The target is dipeptidase E from Eubacteriales: MVLFLTSSPYVNGADRALLSNENEFIDRIRVVLPPCPRALFIAADPENRADTCRFGADTAAAFAQAGIPFQSYHILDGFNAQEAEALIGQSDLILLSGGHVPTQNAFFREIGLRGLLEGFNGVIVGISAGSMNCAEYVYAQPEEPGETSENYERWLPGLALTNVNILPHYQRVKDNLLDGQRLFEDVTYPDSFGNHFFPLPDGSYFYQDEEGLLLCGEGYHLHDGILEQLTRNGEVLDMAEL

The starting design is a minibinder of 69 residues: SDDDDEDDELMEEMQELIQEQMQIIIKHFEEKGDDAFKKLFSSDDFTPEQKESYDEKQERLDEVLELMQ

The two are predicted to dock like this:
């Protein structure tokens, strides 16, 4: 199994979704995919078919424009959940949509996605929340008003494809206020005590295969309330060297 | 219900349109040889027949996505 944990693989500010080759993303994924992969797009919000189909169509077009057209393409949401095993079994590439982390987490648990992926040997690309839900224990960083409360579940069981917890969109969210608190300094730094988080700007990703784990592009490490930069844009770090 | 059936039909049509567009692209790449799969694609590179078919499917796809909203 090959896993890409992206913040976002798209070109920022484009009129339509285009895959970015920032940090050699397109070059790297092309090496591990068949020329015309069988692709499956898995929703973040299982009940919002309009958004899922829009995101799914945009993503398919972006891959085709990058020279990776799909031999077949399917969308999995809450309305066809009973087809999940069959759709996964016929796929070379699984795309995990971005969205609201706890909503997607609940969907993945409801359909037993962790168990269904045990036999999957293809490529998985997480996008934003989709990358976050790949962890064994998911840190659901607060996103929406009210989620900084003591009653909000910040740790959820995930797909267990990785031990990496990314924090996506770092360049955009690093200075956010949520519920009158600084998202990082007042909420996420305290949550990092005894934990390891990896803030990623868009265009950065982790690459995981049977040989190990690479950080591709600009990335950070947040642990015990201390944030440090690990890499600059254009760099690749083998995480075994840490 | 009628709404559920309509949404299922629209999603099926969307998936079929995308797959048909993908087959047009795949055929175009096969005609150009192996190096075509290493390049960014533009529909301006199609033959006139391929472009007409692709654009017709795109117009319907855009309509289908609007109808789902």
């Amino acid at each position: 199994m090959v896993l890409f944990l992206t913040s976002s693989p798209y070109v920022n500010g484009a009129d339509r979704a285009l895959l970015s080759n920032e940090n050699e993303f397109i070059d790297r994924i092309r090496v591990v995919l068949p020329p015309c992969p069988r692709a499956l797009f898995i929703a973040a919000d299982p009940e919002n078919r309009a958004d899922t189909c829009r995101f799914g169509a945009d993503t398919a077009a972006a891959f085709a424009q990058a020279g990776i057209p799909f031999q077949s393409y399917h969308i999995l949401d809450g309305f066809n959940a009973q087809e999940a095993e069959a759709l996964i079994g016929q796929s070379d590439l699984i795309l995990l949509s971005g969205g609201h982390v706890p909503t997607q987490n609940a969907f993945f648990r409801e359909i037993g996605l962790r168990g269904l992926l045990e036999g999957f040997n293809g490529v998985i690309v997480g996008i934003s929340a989709g990358s976050m839900n790949c962890a064994e224990y998911v840190y659901a960083q607060p996103e929406e008003p009210g989620e900084t409360s003591e009653n909000y579940e910040r740790w959820l069981p995930g797909l267990a494809l990785t031990n990496v917890n990314i924090l996506p969109h770092y360049q955009r969210v690093k200075d956010n206020l949520l519920d009158g608190q600084r998202l990082f300094e007042d909420v996420t730094y305290p949550d990092s005590f005894g934990n390891h988080f990896f803030p990623l700007p868009d265009g950065s990703y982790f690459y995981q295969d049977e040989e190990g784990l690479l950080l591709c592009g600009e990335g950070y490490h947040l642990h015990d309330g201390i944030l440090e930069q690990l890499t600059r844009n254009g760099e690749v770090l083998d995480m075994a060297e840490l | 219900s009628d709404d559920d059936d309509e949404d299922d039909e629209l999603m099926e049509e969307m998936q079929e349109l995308i797959q048909e567009q993908m087959q047009i692209i795949i055929k175009h790449f096969e005609e150009k040889g192996d190096d075509a799969f290493k390049k960014l694609f533009s529909s301006d590179d199609f033959t006139p027949e391929q472009k007409e078919s692709y654009d017709e499917k795109q117009e319907r796809l855009d309509e289908v996505l609007e109808l789902m909203q």

The site combines a helical surface, bearing target R49, C53, R54 and several alanines, with a loop around target P69 and a strand running through target Y73 and I75. The binder's first helix lies across all three. Its second helix and the following loop sit near target C36 and Q65, and its third helix meets target C53. All structures and changes in binding described here come from computation, not measurement. Each design is made from the running best, initially the starting design, and residues belong to the binder unless assigned to the target.

Consider first F37→I + F41→L + E66→V, which is predicted to hurt binding. In the second helix, F37 rests against target C36 and P69 and bonds through its backbone to target R30; isoleucine keeps only glancing contacts. L41 preserves the loop's hold on target Q65, while V66 loses a faint contact with target R54. Position 37 changes most visibly, but the loss cannot be assigned to it alone.

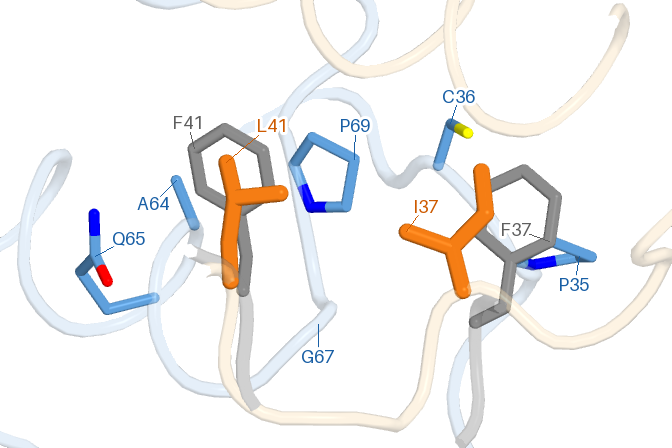
F37→I and F41→L near target C36, Q65 and P69, with old side chains gray, new ones orange and target residues blue. These views use one predicted model apiece and draw its polar contacts as dashes; some don't hold up in repeat predictions, and the text doesn't count them.

Versus the running best, D8→Q + I25→M + L65→W is predicted to bind far worse. Neutral Q8 reduces a salt bridge with target R49 to a hydrogen bond. M25 shifts from target P69 to target A64, and bulky W65 from target C53 to target R54. Q15 also loses its bond to the strand. Weaker charge pairing and displaced packing may both contribute.

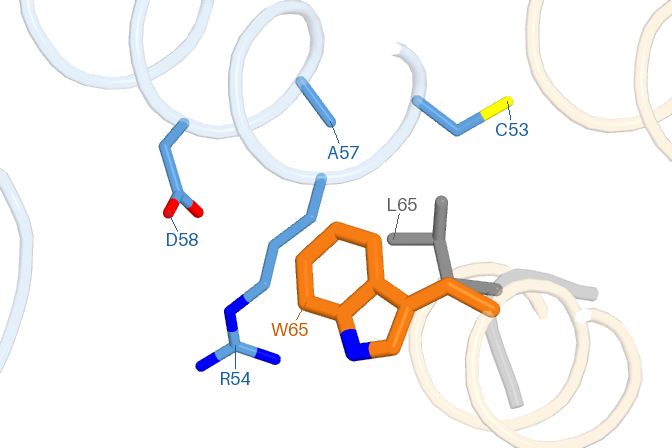
L65→W beside target C53, R54 and A57.

The Q15→N + L40→F design should bind about as well as the running best. The shorter N15 no longer reaches the backbone of target I75, while F40, in the loop, keeps target A66 and adds target I26. The changes may offset each other, or both may be minor. Neither is kept.

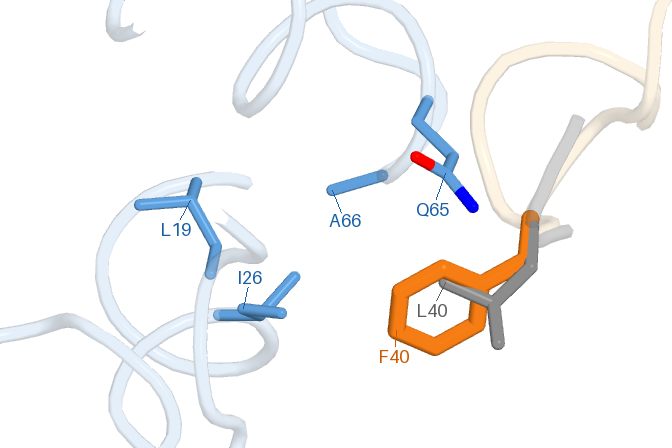
L40→F beside target I26, Q65 and A66.

For predicted binding, I18→Q + F37→A is very harmful. I18, midway along the first helix, lies against target A57 and Y73. Glutamine stays on the former and bonds to its backbone, but leaves the tyrosine. A37 gives up target C36 and P69, and M22 loses target F70. A new hydrogen bond apparently cannot repay so much lost nonpolar contact.

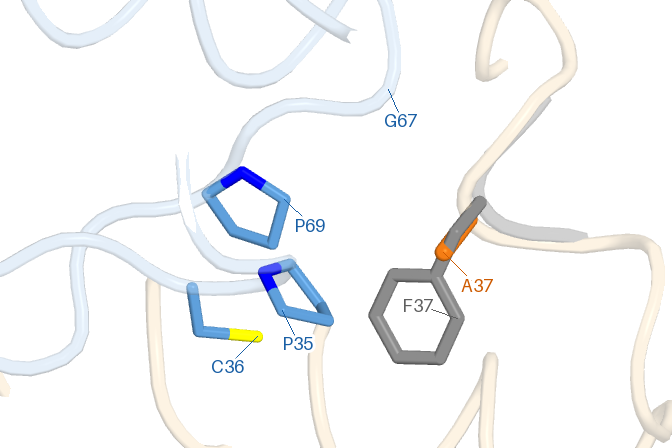
F37→A near target C36, G67 and P69.

Take next D7→M + M14→V + H28→Y, which leaves computed binding about the same. All three lie in the first helix. M7 settles against target R49, the smaller V14 keeps target C53 but not target I75, and position 28 stays clear of the interface. Q15 gains packing with target I75, perhaps compensating.

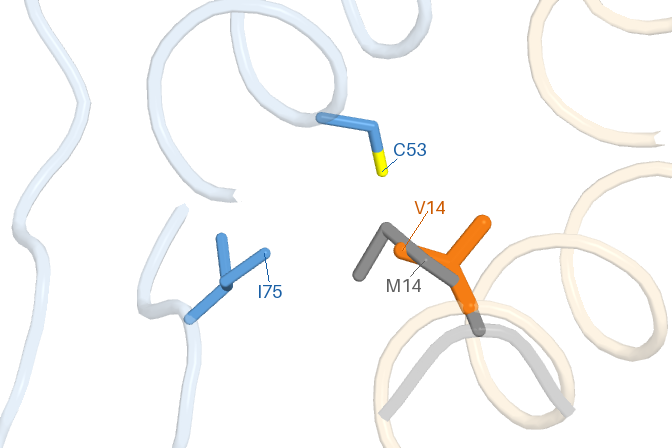
M14→V beside target C53 and I75.

Against the running best, M11→Y + L65→Q + E66→W binds worse in the prediction. Y11 retains the methionine's contacts with target R49, C53 and I75 and adds a hydrogen bond to target D77. However, polar Q65 only grazes target C53, W66 finds no lasting partner, and Q15 and F37 lose their hydrogen bonds. Removing the leucine from a nonpolar patch is one plausible cost.

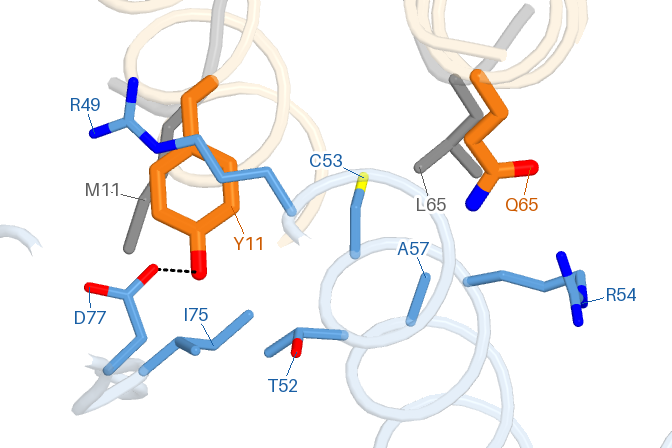
M11→Y and L65→Q among target R49, C53, I75 and D77.

The I25→V + Q69→L design should match the running best in binding. Valine, branched like isoleucine but a carbon smaller, still reaches target P69. At the binder's C-terminus, Q69 merely brushes target A50 and R54, and leucine brushes only the alanine. Little changes, and the starting design stays in place.

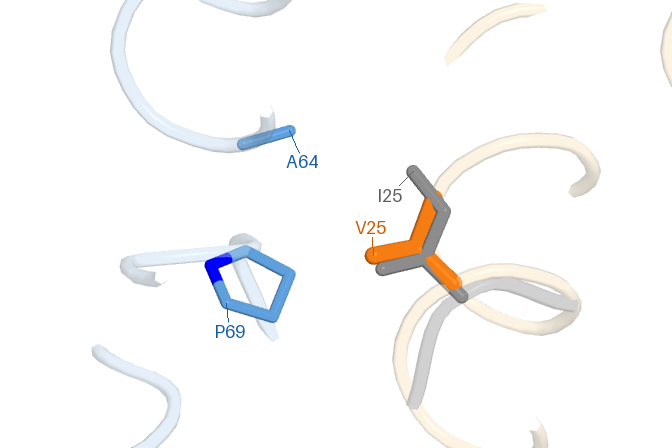
I25→V beside target A64 and P69.

For modelled binding, M11→N + K38→L is harmful. Short, polar N11 scarcely reaches target R49 and C53 and loses target I75, and Q15 drops its bond to the strand. In the second helix, the backbone bond to target R30 simply passes from position 37 to 38. The lost packing at position 11 seems the likelier cause.

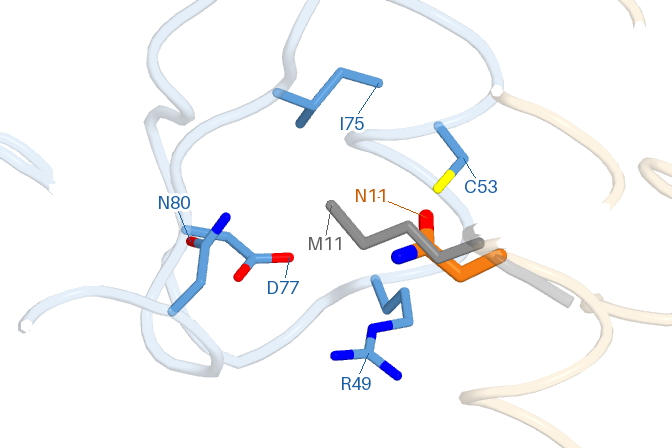
M11→N near target R49, C53 and I75.

Turn to Q15→L + F41→L + Q69→M, which is not expected to change binding appreciably. L15 trades a hydrogen bond for nonpolar contact with target Y73 and I75, although M14 loses the latter. L41 keeps the main-chain bond to target Q65, which needs no aromatic ring, and M69 remains peripheral. The strand appears to accept either kind of contact from position 15.

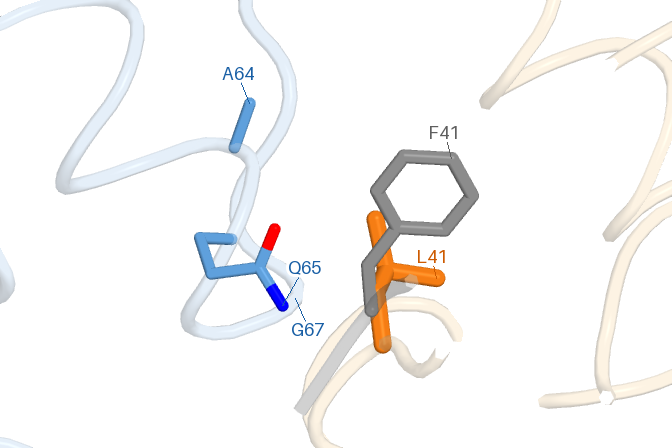
F41→L beside target A64, Q65 and G67.

Versus the running best, M11→Y + F37→M + K38→Y is predicted to bind about equally well. Y11 covers the same patch as methionine and adds hydrogen bonds to target N80 and the backbone of target I75, while Q15 loses its own bond there. M37 leaves the interface, and the backbone of Y38 bonds to target R30. Gains and losses may roughly cancel.

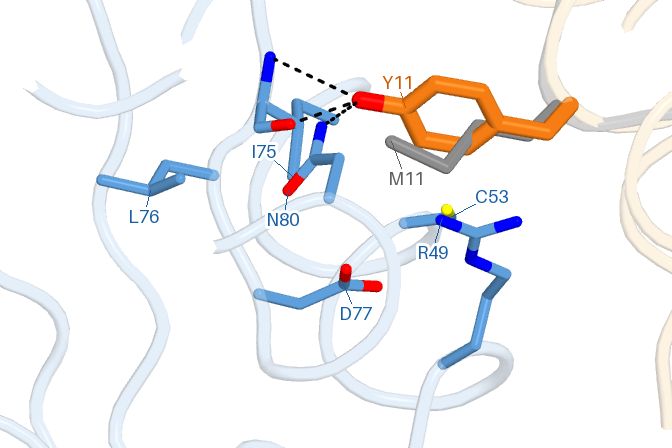
M11→Y among target R49, C53, I75 and N80.

The M11→F + L40→G design should bind more tightly than the running best. F11 lies against target R49, C53 and I75, as methionine does. G40 surrenders close contact with target A66, F41 gains target A64, and F37 loses its backbone bond to target R30. A rigid ring with no hydroxyl to accommodate may suit the patch, or glycine may let the loop settle; the two effects are not separated. Both replacements are carried forward in the new running best.

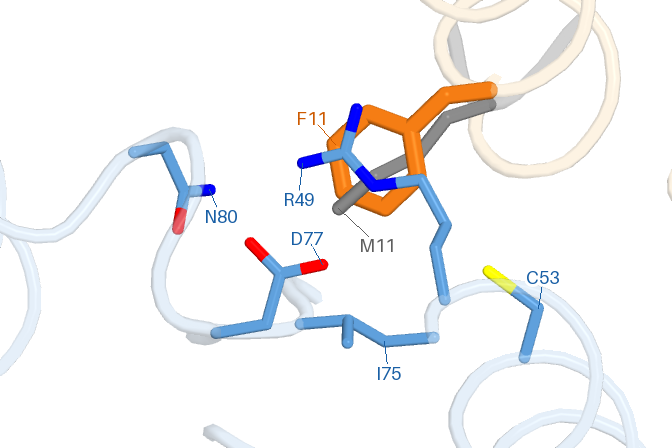
M11→F among target R49, C53 and I75.

For computed binding, K27→E + F37→L + Q69→E is of little consequence. Position 27 has no lasting target partner, L37 only skims the loop around target P69 where the ring sat closely, and E69 grazes target A50. Q19 gains a bond to the backbone of target F70. Close packing at position 37 seems dispensable in this setting.

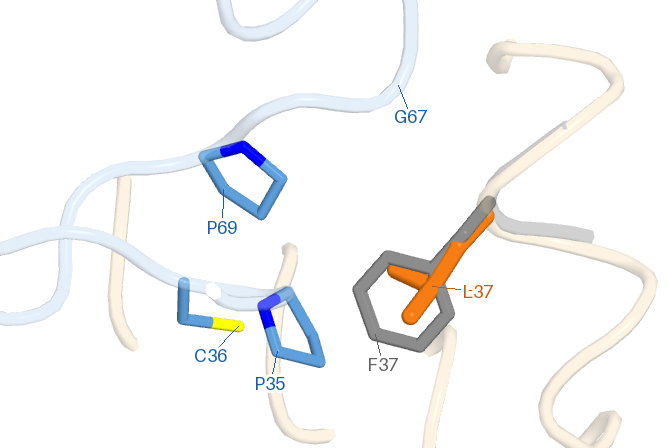
F37→L near target P35, C36, G67 and P69.

Now consider M22→Q + F37→T, which leaves predicted binding essentially unchanged. M22, in the first helix, nestles among target A60, A64, P69 and F70. Glutamine exchanges that packing for a hydrogen bond to the backbone of target F70, while T37 retains just a trace of contact with target G67. An accessible backbone may explain why a polar residue is tolerated at 22.

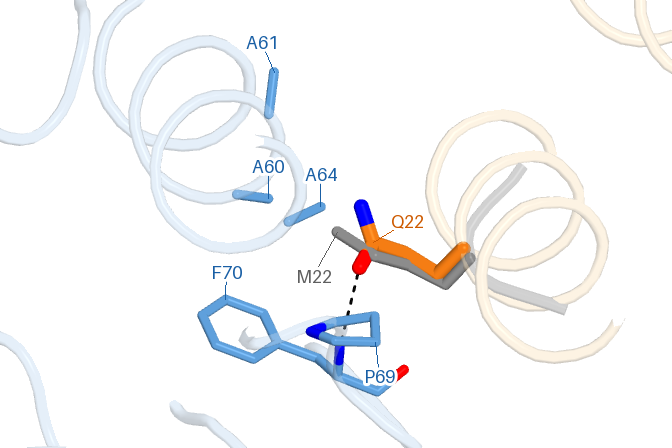
M22→Q among target A60, A64, P69 and F70.

Compared with the running best, M22→N + F37→L binds about equally well in the model. N22 also bonds to the backbone of target F70, while staying against that residue and target P69. L37 again makes only light contact, and Q19 gains packing with target S72 and Y73. Either amide thus appears acceptable at 22, though neither is adopted.

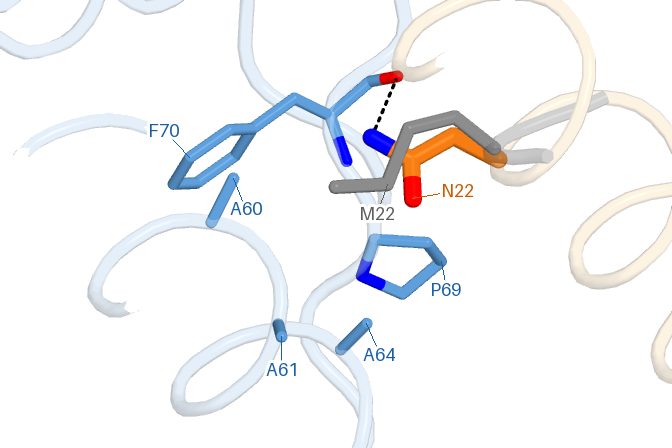
M22→N among target A60, A64, P69 and F70.

The Q19→M + M68→Q design should bind about as well as the running best. M19 replaces a hydrogen bond to the backbone of target Y73 with packing against target S72 and Y73. In the third helix, Q68 keeps target C53 and moves from target R49 to target A50. Both positions seem to exchange contacts of similar worth.

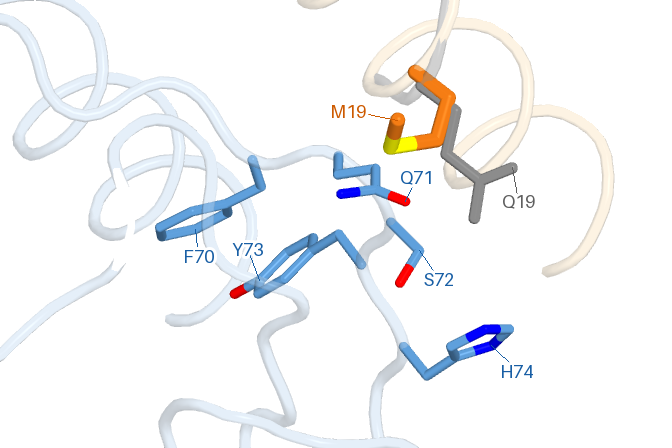
Q19→M beside target Q71, S72 and Y73.

For expected binding, E6→L + Q19→T makes little difference. Position 6, early in the first helix, stays out of the interface. The shorter T19 loses the bond to target Y73 and offers only faint contact in return, suggesting that this bond contributes little.

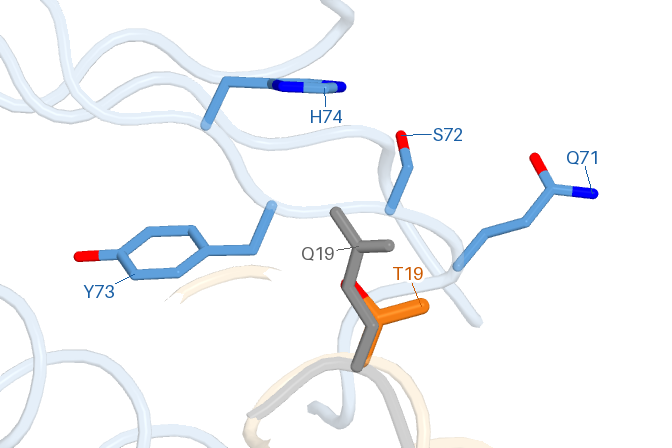
Q19→T beside target Q71, S72 and Y73.

Take Q15→Y + I25→M, which is predicted to hurt binding. Y15 keeps the bond to the backbone of target I75 and adds packing against target H74 and I75, but Q19 loses its strand bond. M25 again leaves target P69 for target A64, a contact that F41 loses. Both designs containing M25 fare worse, which casts suspicion on this shift without isolating it.

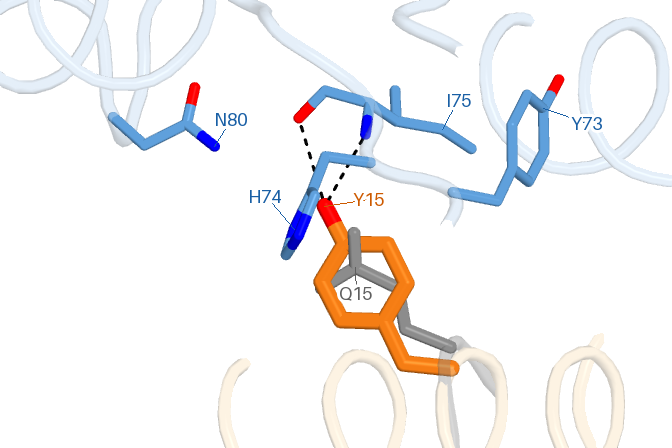
Q15→Y beside target Y73, H74 and I75.

Versus the running best, D34→P + F46→L + Q69→E is predicted to bind better, and all three are kept. E69 turns a glancing contact into a salt bridge with target R54, while F41 loses target A64. Positions 34, in the second helix, and 46, in a loop, make no lasting target contact before or after. The salt bridge is an attractive explanation, but the earlier design with E69 shows neither the bridge nor a gain. P34 or L46 may therefore help indirectly, in a way the contacts do not reveal.

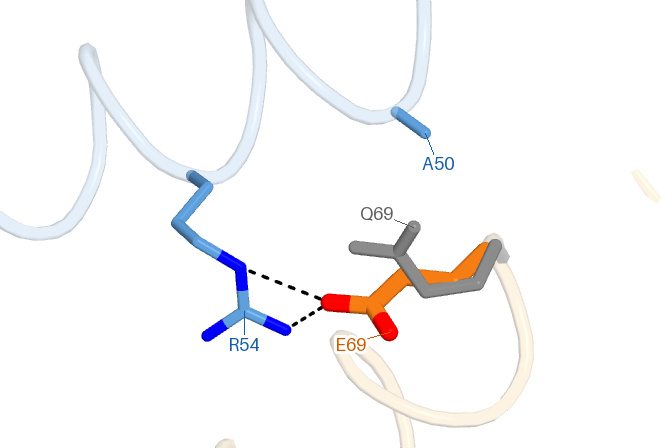
Q69→E beside target A50 and R54.

The best design overall carries M11→F + D34→P + L40→G + F46→L + Q69→E and is predicted to bind better than the start: SDDDDEDDELFEEMQELIQEQMQIIIKHFEEKGPDAFKKGFSSDDLTPEQKESYDEKQERLDEVLELME

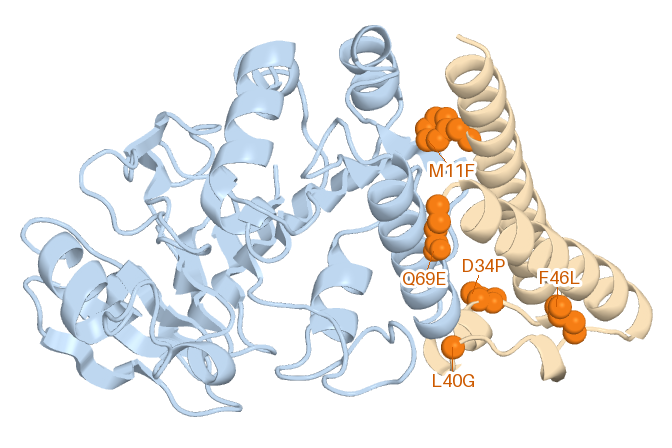
The final complex, with the target pale blue, the binder pale orange and side chains that differ from the start as orange spheres.

The predictions favor a binder whose first helix presents a largely nonpolar face. Position 11 suits a large hydrophobic side chain against target R49, C53 and I75, phenylalanine in the best design, with M14 alongside. I18 covers target A57 and Y73, and a branched isoleucine or valine at 25 joins I26 and F29 around target P69. In the third helix, L65 and M68 cover target C53. Acidic residues at 8 and 69 pair with target R49 and R54, and the backbone at 41 holds target Q65. G40, P34 and L46 accompany the predicted gains with little or no direct contact.

Positions 15, 19, 22 and 37 are more permissive, and the first three can trade between packing and hydrogen bonds to the target backbone. The predictions disfavor designs with a polar amide at 11, 18 or 65, no charge at 8, methionine at 25, tryptophan at 65 or a hydrophobic replacement for E66, although each of these cautions rests on replacements made in combination.